# Binder swaps against archaeal OsmC

The target is osmotically inducible protein OsmC, from Archaea.

Target sequence: MKAHLTQIGEMAFEARAEGRPPIVLDAAGKGDDPKGPSPFQAALLAAMGCAASDIVWILRKQKAPLAKLEIEAEAERAETEPRVLTTVHLHYKVYGEGVSEAAVKRAIDLSTEKYCSVGIMLRRAGVAWENTFEILPGT

Starting binder: SYFTEEELKAAIAVLDRAIAAYKAGKPIKLSDKELDLALIAAMYYFRNGLGDQEEIDRAFDFYFDNQ

Predicted structure:
């Protein structure tokens, strides 16, 4: 896998993996109108995307009638430098009439324990991890 | 992926049983653990561009249609 990054502003960067559209990262402070997530925020967003792709795939394999998936995340950082991620809580909003609780729990557990490589990397580094979910109507 | 070589071999064996059941038209029962293993193997094949994805999809469709 190859990737490149180019500076496009004072603390703004355009980054891409080969063959994919770019993302914008911006390390600018709160008051400087950042053009994208910070590099640290992007790490959390990548874990959410990794988990989401697993959940969708596993639910579809189980013939779950998934309409859409949303994830809300809360995260904490160490108080000391380099202020690494210490805790992550992912809350999954699973939309679909007839999606079973068992199918959702299986998907989340398999993703968390076996397949979400980004999440597994973070958990192996000592990040505490919690998952919750709710099943909502598909409309 | 976070699984051992032994777990992967066990997962592939369960998936093969589900595919064989589909091909024979004879439903099988899988425990919760066996279903997890079949899903592990199916994801492994999907993520690595291995196996026959249409056949795997039909095997899962057949399994869930007959529960």
């Amino acid at each position: 896998m190859k990737a490149h990054l180019t500076q496009i502003g004072e603390m703004a960067f355009e980054a891409r993996a080969e063959g994919r559209p770019p993302i914008v990262l911006d390390a600018a402070g709160k008051g400087d109108d950042p053009k994208g997530p910070s590099p640290f925020q992007a790490a959390l967003l990548a874990a959410m995307g990794c988990a989401a792709s697993d959940i969708v795939w596993i639910l579809r394999k189980q013939k779950a009638p998934l309409a859409k998936l949303e994830i809300e995340a809360e995260a904490e950082r160490a108080e000391t430098e380099p202020r690494v991620l210490t805790t992550v809580h992912l809350h999954y909003k699973v939309y679909g009439e007839g999606v079973s609780e068992a199918a959702v729990k299986r998907a989340i557990d398999l993703s968390t324990e076996k397949y979400c490589s980004v999440g597994i990397m973070l958990r192996r580094a000592g990040v505490a991890w919690e998952n919750t979910f709710e099943i909502l109507p598909g409309t | 992926s976070y699984f051992t070589e032994e777990e992967l071999k066990a997962a592939i064996a369960v998936l093969d049983r589900a595919i064989a059941a589909y091909k024979a038209g004879k439903p099988i029962k899988l425990s919760d653990k066996e279903l997890d293993l079949a899903l592990i193997a199916a994801m492994y094949y999907f993520r690595n561009g291995l196996g026959d994805q249409e056949e795997i999809d039909r095997a899962f469709d057949f399994y869930f249609d007959n529960q």

All structures and outcomes here are computed predictions, not laboratory measurements.

## 1. Phe46Met

Is it true that the binder swap Phe46Met leaves predicted binding unaffected?

Result: Yes, essentially. Either side chain, on the binder's second helix, rests against target Trp57. The parent sequence, meaning the best design so far, remains the starting binder.

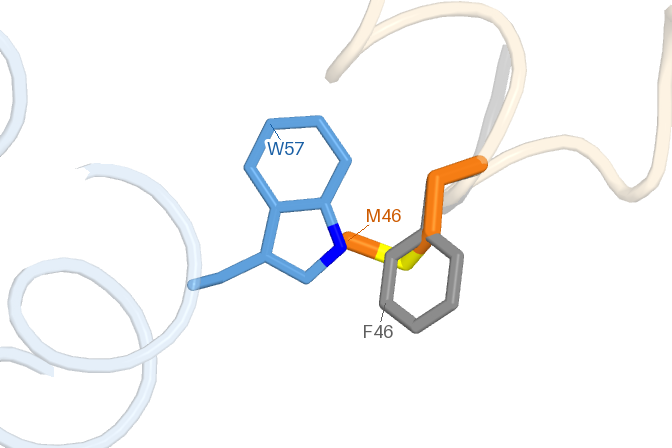
Phe46Met beside Trp57, with the old side chain gray, the new one orange and target residues blue. Here and below, any dashes link polar atoms that lie close in one sampled model; the text counts only contacts that most of the models share.

## 2. Ile40Val + Met43Ile

Is the binder expected to bind better with Ile40Val + Met43Ile?

Result: No, worse. In the parent's second helix, Ile40 contacts target Leu110 and Tyr115, while Met43 lies against target Asp54, Trp57, Ile58 and Tyr115. Shorter side chains may not reach these partners, but the variant cannot be placed reliably, and neither swap can be singled out.

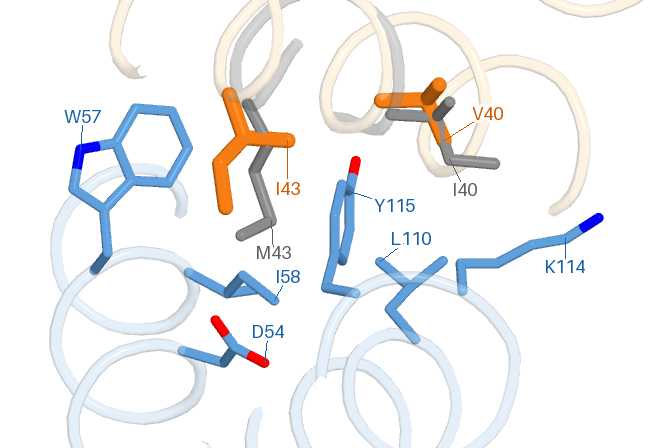
Ile40Val + Met43Ile with target Asp54, Trp57, Ile58, Leu110, Lys114 and Tyr115.

## 3. Asp36Thr + Ile40Leu

Does the Asp36Thr + Ile40Leu variant bind more poorly than the parent sequence in the prediction?

Result: No, it is predicted to bind more strongly, and both second-helix swaps carry forward. Asp36 forms a salt bridge with target Arg106 and touches target Leu110, whereas Thr36 simply leans on that arginine. Leu40 keeps its contact with target Leu110 and its backbone hydrogen bond to target Tyr115, but shifts its packing from that tyrosine to target Lys114. Binder Ala42 loses touch with target Trp57. Either swap could account for the gain.

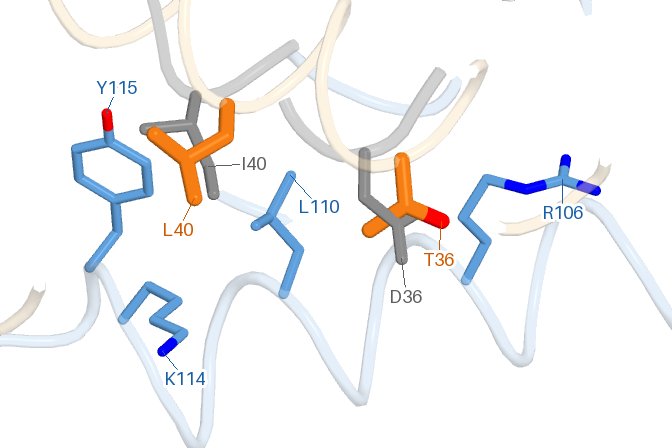
Asp36Thr + Ile40Leu with target Arg106, Leu110, Lys114 and Tyr115.

## 4. Arg47Glu

Consider Arg47Glu. Does it raise, lower or preserve modelled binding?

Result: It lowers it. Arg47, on the binder's second helix, forms a salt bridge with target Asp54 and a hydrogen bond to the backbone of target Tyr115. Glutamate still touches the tyrosine but loses both bonds, and its negative charge probably repels the aspartate. A hydrogen bond from binder Tyr2 to target Arg124 also disappears.

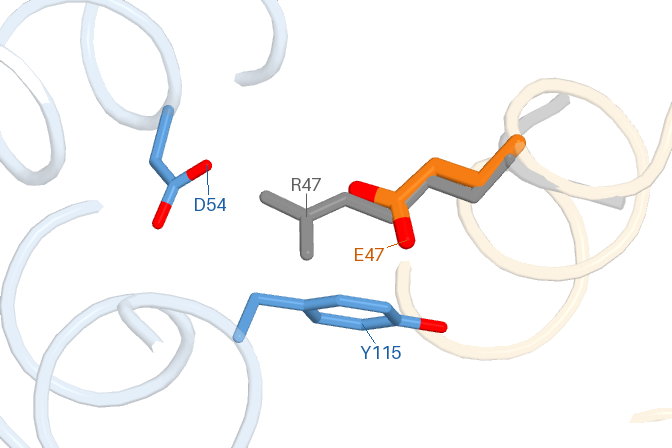
Arg47Glu with target Asp54 and Tyr115.

## 5. Phe46Tyr

Does Phe46Tyr do anything to predicted binding at all?

Result: Not really. Either ring sits against target Trp57. Binder Tyr2 again loses its hydrogen bond to target Arg124, which suggests that this bond matters little.

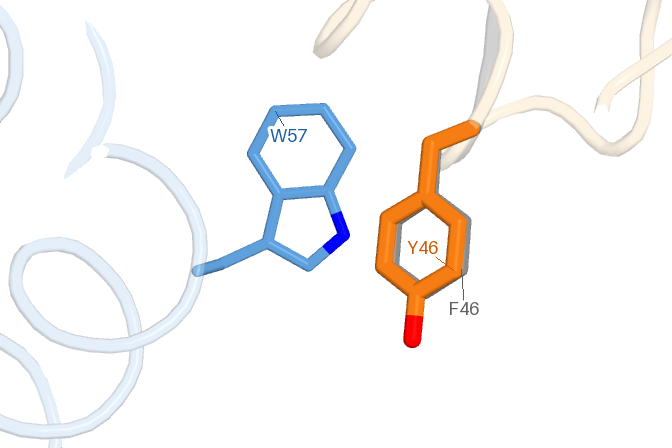
Phe46Tyr beside target Trp57.

## 6. Phe60Glu

Is the Phe60Glu variant predicted to improve on the parent sequence?

Result: No, it is a large step backward. Phe60, on the binder's third helix, lies against target Lys61. Glutamate could in principle pair with lysine, so the loss suggests that covering the lysine's hydrocarbon stem, or supporting the binder's fold, matters more. The variant's placement is too uncertain to tell.

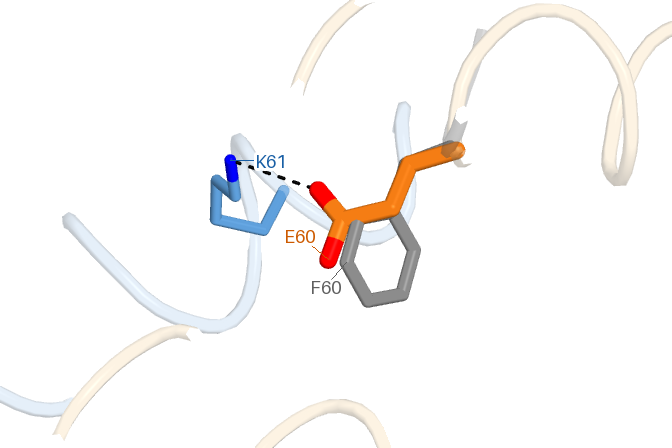
Phe60Glu beside target Lys61.

## 7. Arg47Tyr

Is it true that Arg47Tyr leaves computed binding unaffected?

Result: No, it drops. Tyrosine hydrogen-bonds to target Asp54 and touches target Tyr115, but arginine's salt bridge and its bond to the target backbone are gone. Elsewhere, binder Met43 reaches target Leu110 and binder Tyr2 loses its bond to target Arg124. A neutral hydrogen bond seems a poor replacement for arginine's interactions.

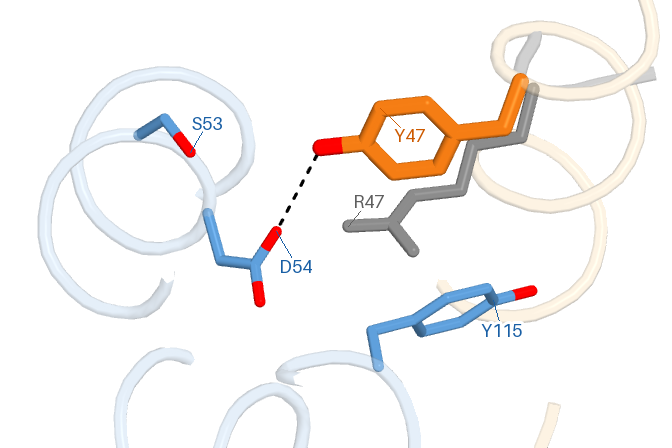
Arg47Tyr with target Ser53, Asp54 and Tyr115.

## 8. Met43Lys

Is the binder predicted to bind better with Met43Lys?

Result: No, worse. Lysine keeps methionine's neighbors and adds a salt bridge to target Asp54, while binder Leu39 gains contact with target Ile58. However, binder Arg47 loses its own bridge to that aspartate. The two positive side chains may compete, and a charge probably suits this largely nonpolar patch poorly.

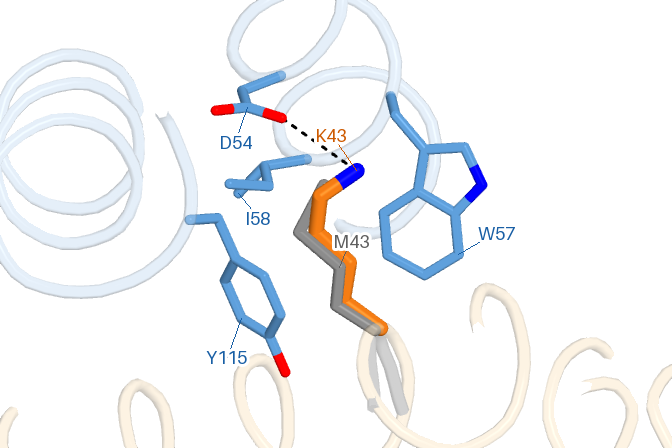
Met43Lys with target Asp54, Trp57, Ile58 and Tyr115.

## 9. Phe3Ile

Is the Phe3Ile variant expected to bind more poorly than the parent sequence?

Result: No, predicted binding is stronger, and the swap is kept. Both residues, in the binder's opening loop, touch target Lys114 and Tyr115, while binder Tyr2 stops packing against that lysine. These contacts do not explain the gain.

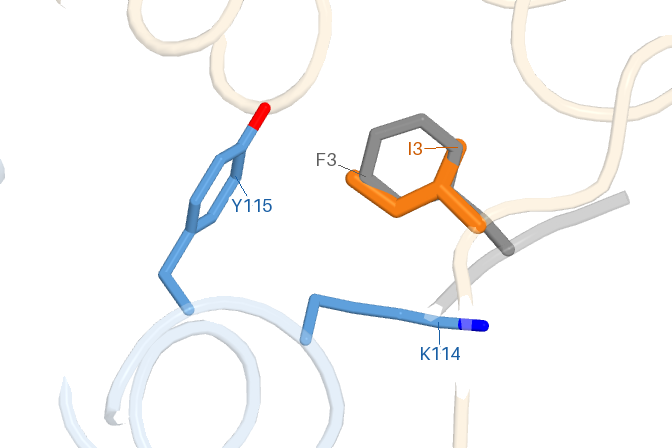
Phe3Ile with target Lys114 and Tyr115.

## 10. Tyr2Ile

Consider Tyr2Ile. Does it raise, lower or preserve predicted binding?

Result: It raises it, and the swap joins the parent sequence. In the binder's opening loop, Tyr2 now touches only target Arg124. Isoleucine retains that contact, adds target Lys114 and Ile120, and makes a backbone hydrogen bond to the lysine. The smaller side chain may let the loop settle closer.

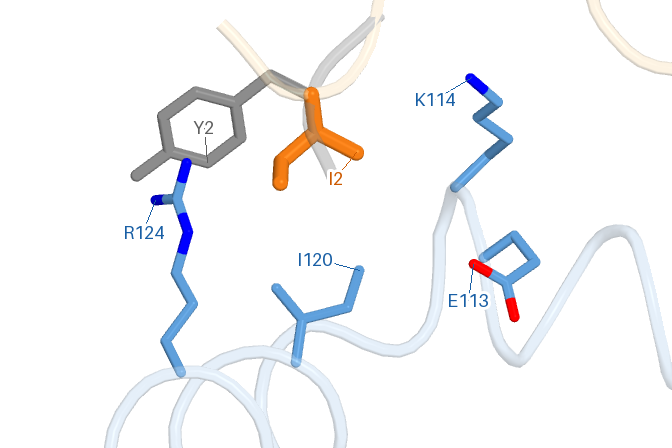
Tyr2Ile with target Glu113, Lys114, Ile120 and Arg124.

## 11. Phe46Leu + Arg47Phe

Does Phe46Leu + Arg47Phe do anything to modelled binding?

Result: Yes, it weakens it greatly. Leu46 still meets target Trp57 and Phe47 meets target Tyr115, but arginine's bonds to that tyrosine's backbone and to target Asp54 vanish. Binder Ile3 also leaves target Lys114, and extra second-helix contacts with target Leu110 and Tyr115 do not compensate. Losing arginine is a plausible cause, given variants 4 and 7, though Phe46Leu may contribute.

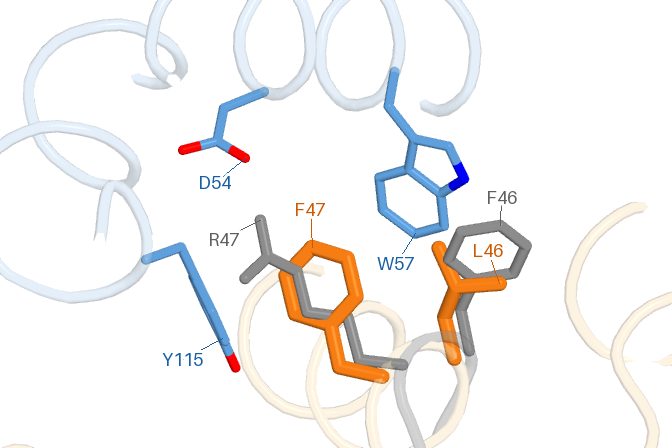
Phe46Leu + Arg47Phe with target Asp54, Trp57 and Tyr115.

## 12. Phe46Met

Is it true that Phe46Met leaves the current parent's predicted binding unaffected?

Result: Yes, essentially, so Phe46 stays. Methionine again covers target Trp57, and an added contact between binder Leu40 and target Tyr115 brings no evident benefit.

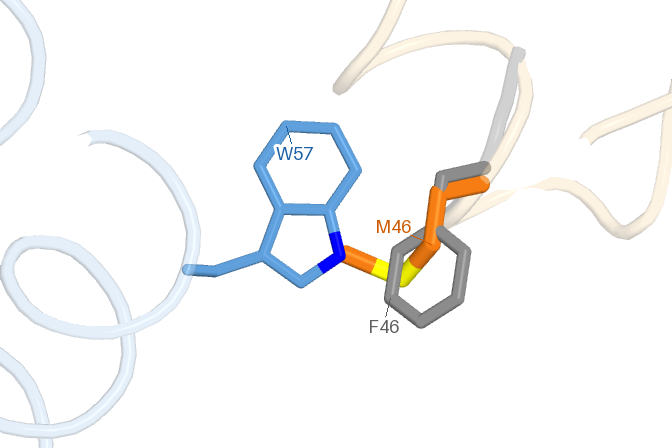
Phe46Met beside target Trp57.

## 13. Lys9Glu

Is the binder expected to bind better with Lys9Glu?

Result: No, about the same. This position in the binder's first helix makes no lasting target contact with either residue, which probably explains why reversing its charge is tolerated.

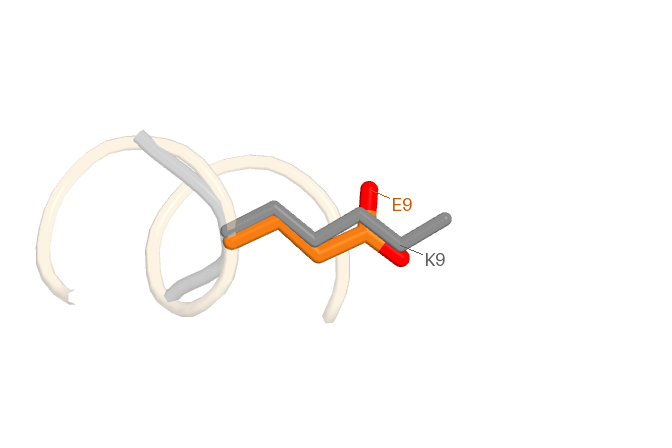
Lys9Glu, with no target residue near enough to draw.

## 14. Phe64Val

Is the Phe64Val variant predicted to bind more poorly than the parent sequence?

Result: No, the two are comparable. Phe64, on the binder's third helix, touches target Gln62 and Lys63. Valine reaches only the lysine, so the glutamine contact appears dispensable.

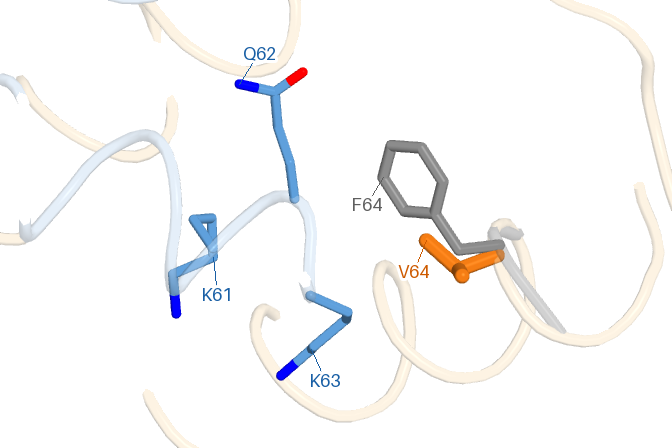
Phe64Val with target Lys61, Gln62 and Lys63.

## 15. Leu40Ala + Tyr44Asn

Consider Leu40Ala + Tyr44Asn. Does it raise, lower or preserve computed binding?

Result: It lowers it sharply. Ala40 keeps leucine's links to target Leu110 and Tyr115 but no longer reaches target Lys114. One helical turn along, Tyr44's backbone hydrogen bond to target Tyr115 gives way to a glancing contact. Binder Ile2 also loses its hold on target Lys114. Shrinking both side chains may undermine the opening loop's seating, though their separate effects are unknown.

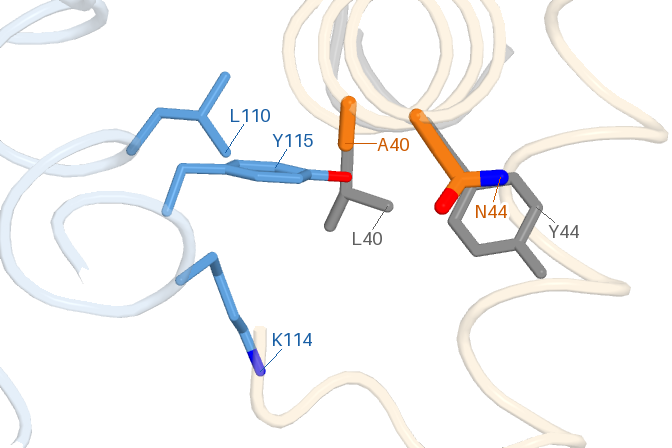
Leu40Ala + Tyr44Asn with target Leu110, Lys114 and Tyr115.

## 16. Tyr44Trp

Does Tyr44Trp do anything to predicted binding at all?

Result: Not really, it is neutral. The backbone hydrogen bond to target Tyr115 survives, suggesting that another large aromatic residue serves equally well. The parent keeps Tyr44.

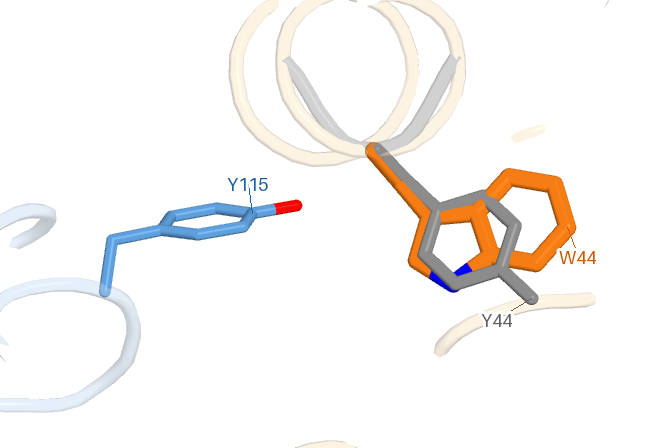
Tyr44Trp beside target Tyr115.

## 17. Glu7His + Asp65Leu

Is the Glu7His + Asp65Leu variant predicted to improve on the parent sequence?

Result: No, it is far worse. Glu7, on the binder's first helix, forms a salt bridge with target Lys114, which histidine only grazes. Binder Ile2 loses its backbone bond to that lysine and its contact with target Ile120. Binder position 65, in the third helix, has no steady target partner before or after. The broken bridge is the likelier cause, but neither swap is tested alone.

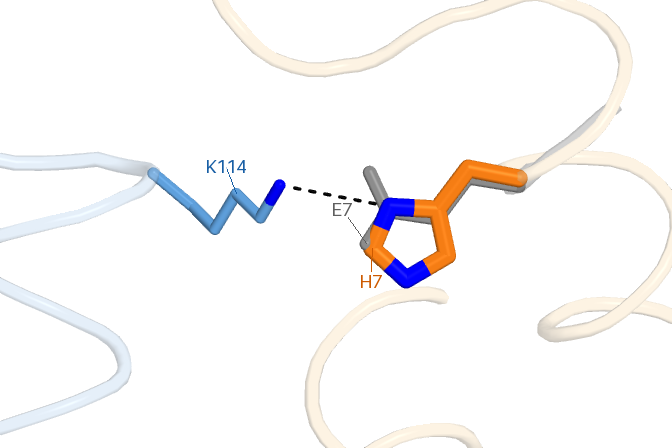
Glu7His beside target Lys114.

## What does this target want from a binder?

The best design carries Tyr2Ile + Phe3Ile + Asp36Thr + Ile40Leu. It is predicted to bind far better than the starting binder, with a confidently modelled interface.

Final sequence: SIITEEELKAAIAVLDRAIAAYKAGKPIKLSDKELTLALLAAMYYFRNGLGDQEEIDRAFDFYFDNQ

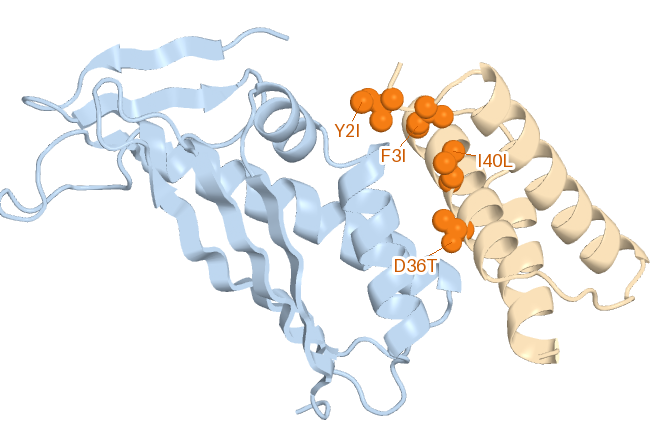
The final complex, with the target pale blue, the binder pale orange and side chains that differ from the start as orange spheres.

The predictions favor a binder whose second helix carries most of the interface. It works best with nonpolar Met43 against target Trp57, Ile58 and Tyr115, and with Arg47 linking target Asp54 to the backbone of Tyr115. Binder Thr36 and Leu40 are favored as a pair, and either tyrosine or tryptophan suits position 44.

Around target Lys114, the predictions favor isoleucines at binder positions 2 and 3, and probably the negative charge of binder Glu7. On the third helix, they favor keeping Phe60 against target Lys61. There is more freedom at binder position 46, which accepts methionine or tyrosine, at 64, which accepts valine, and at 9, which accepts glutamate.

The predictions argue against replacing binder Arg47, placing lysine at 43 or glutamate at 60, and shortening the side chain at 40 together with that at 43 or 44. A new salt bridge need not help when it displaces an existing one.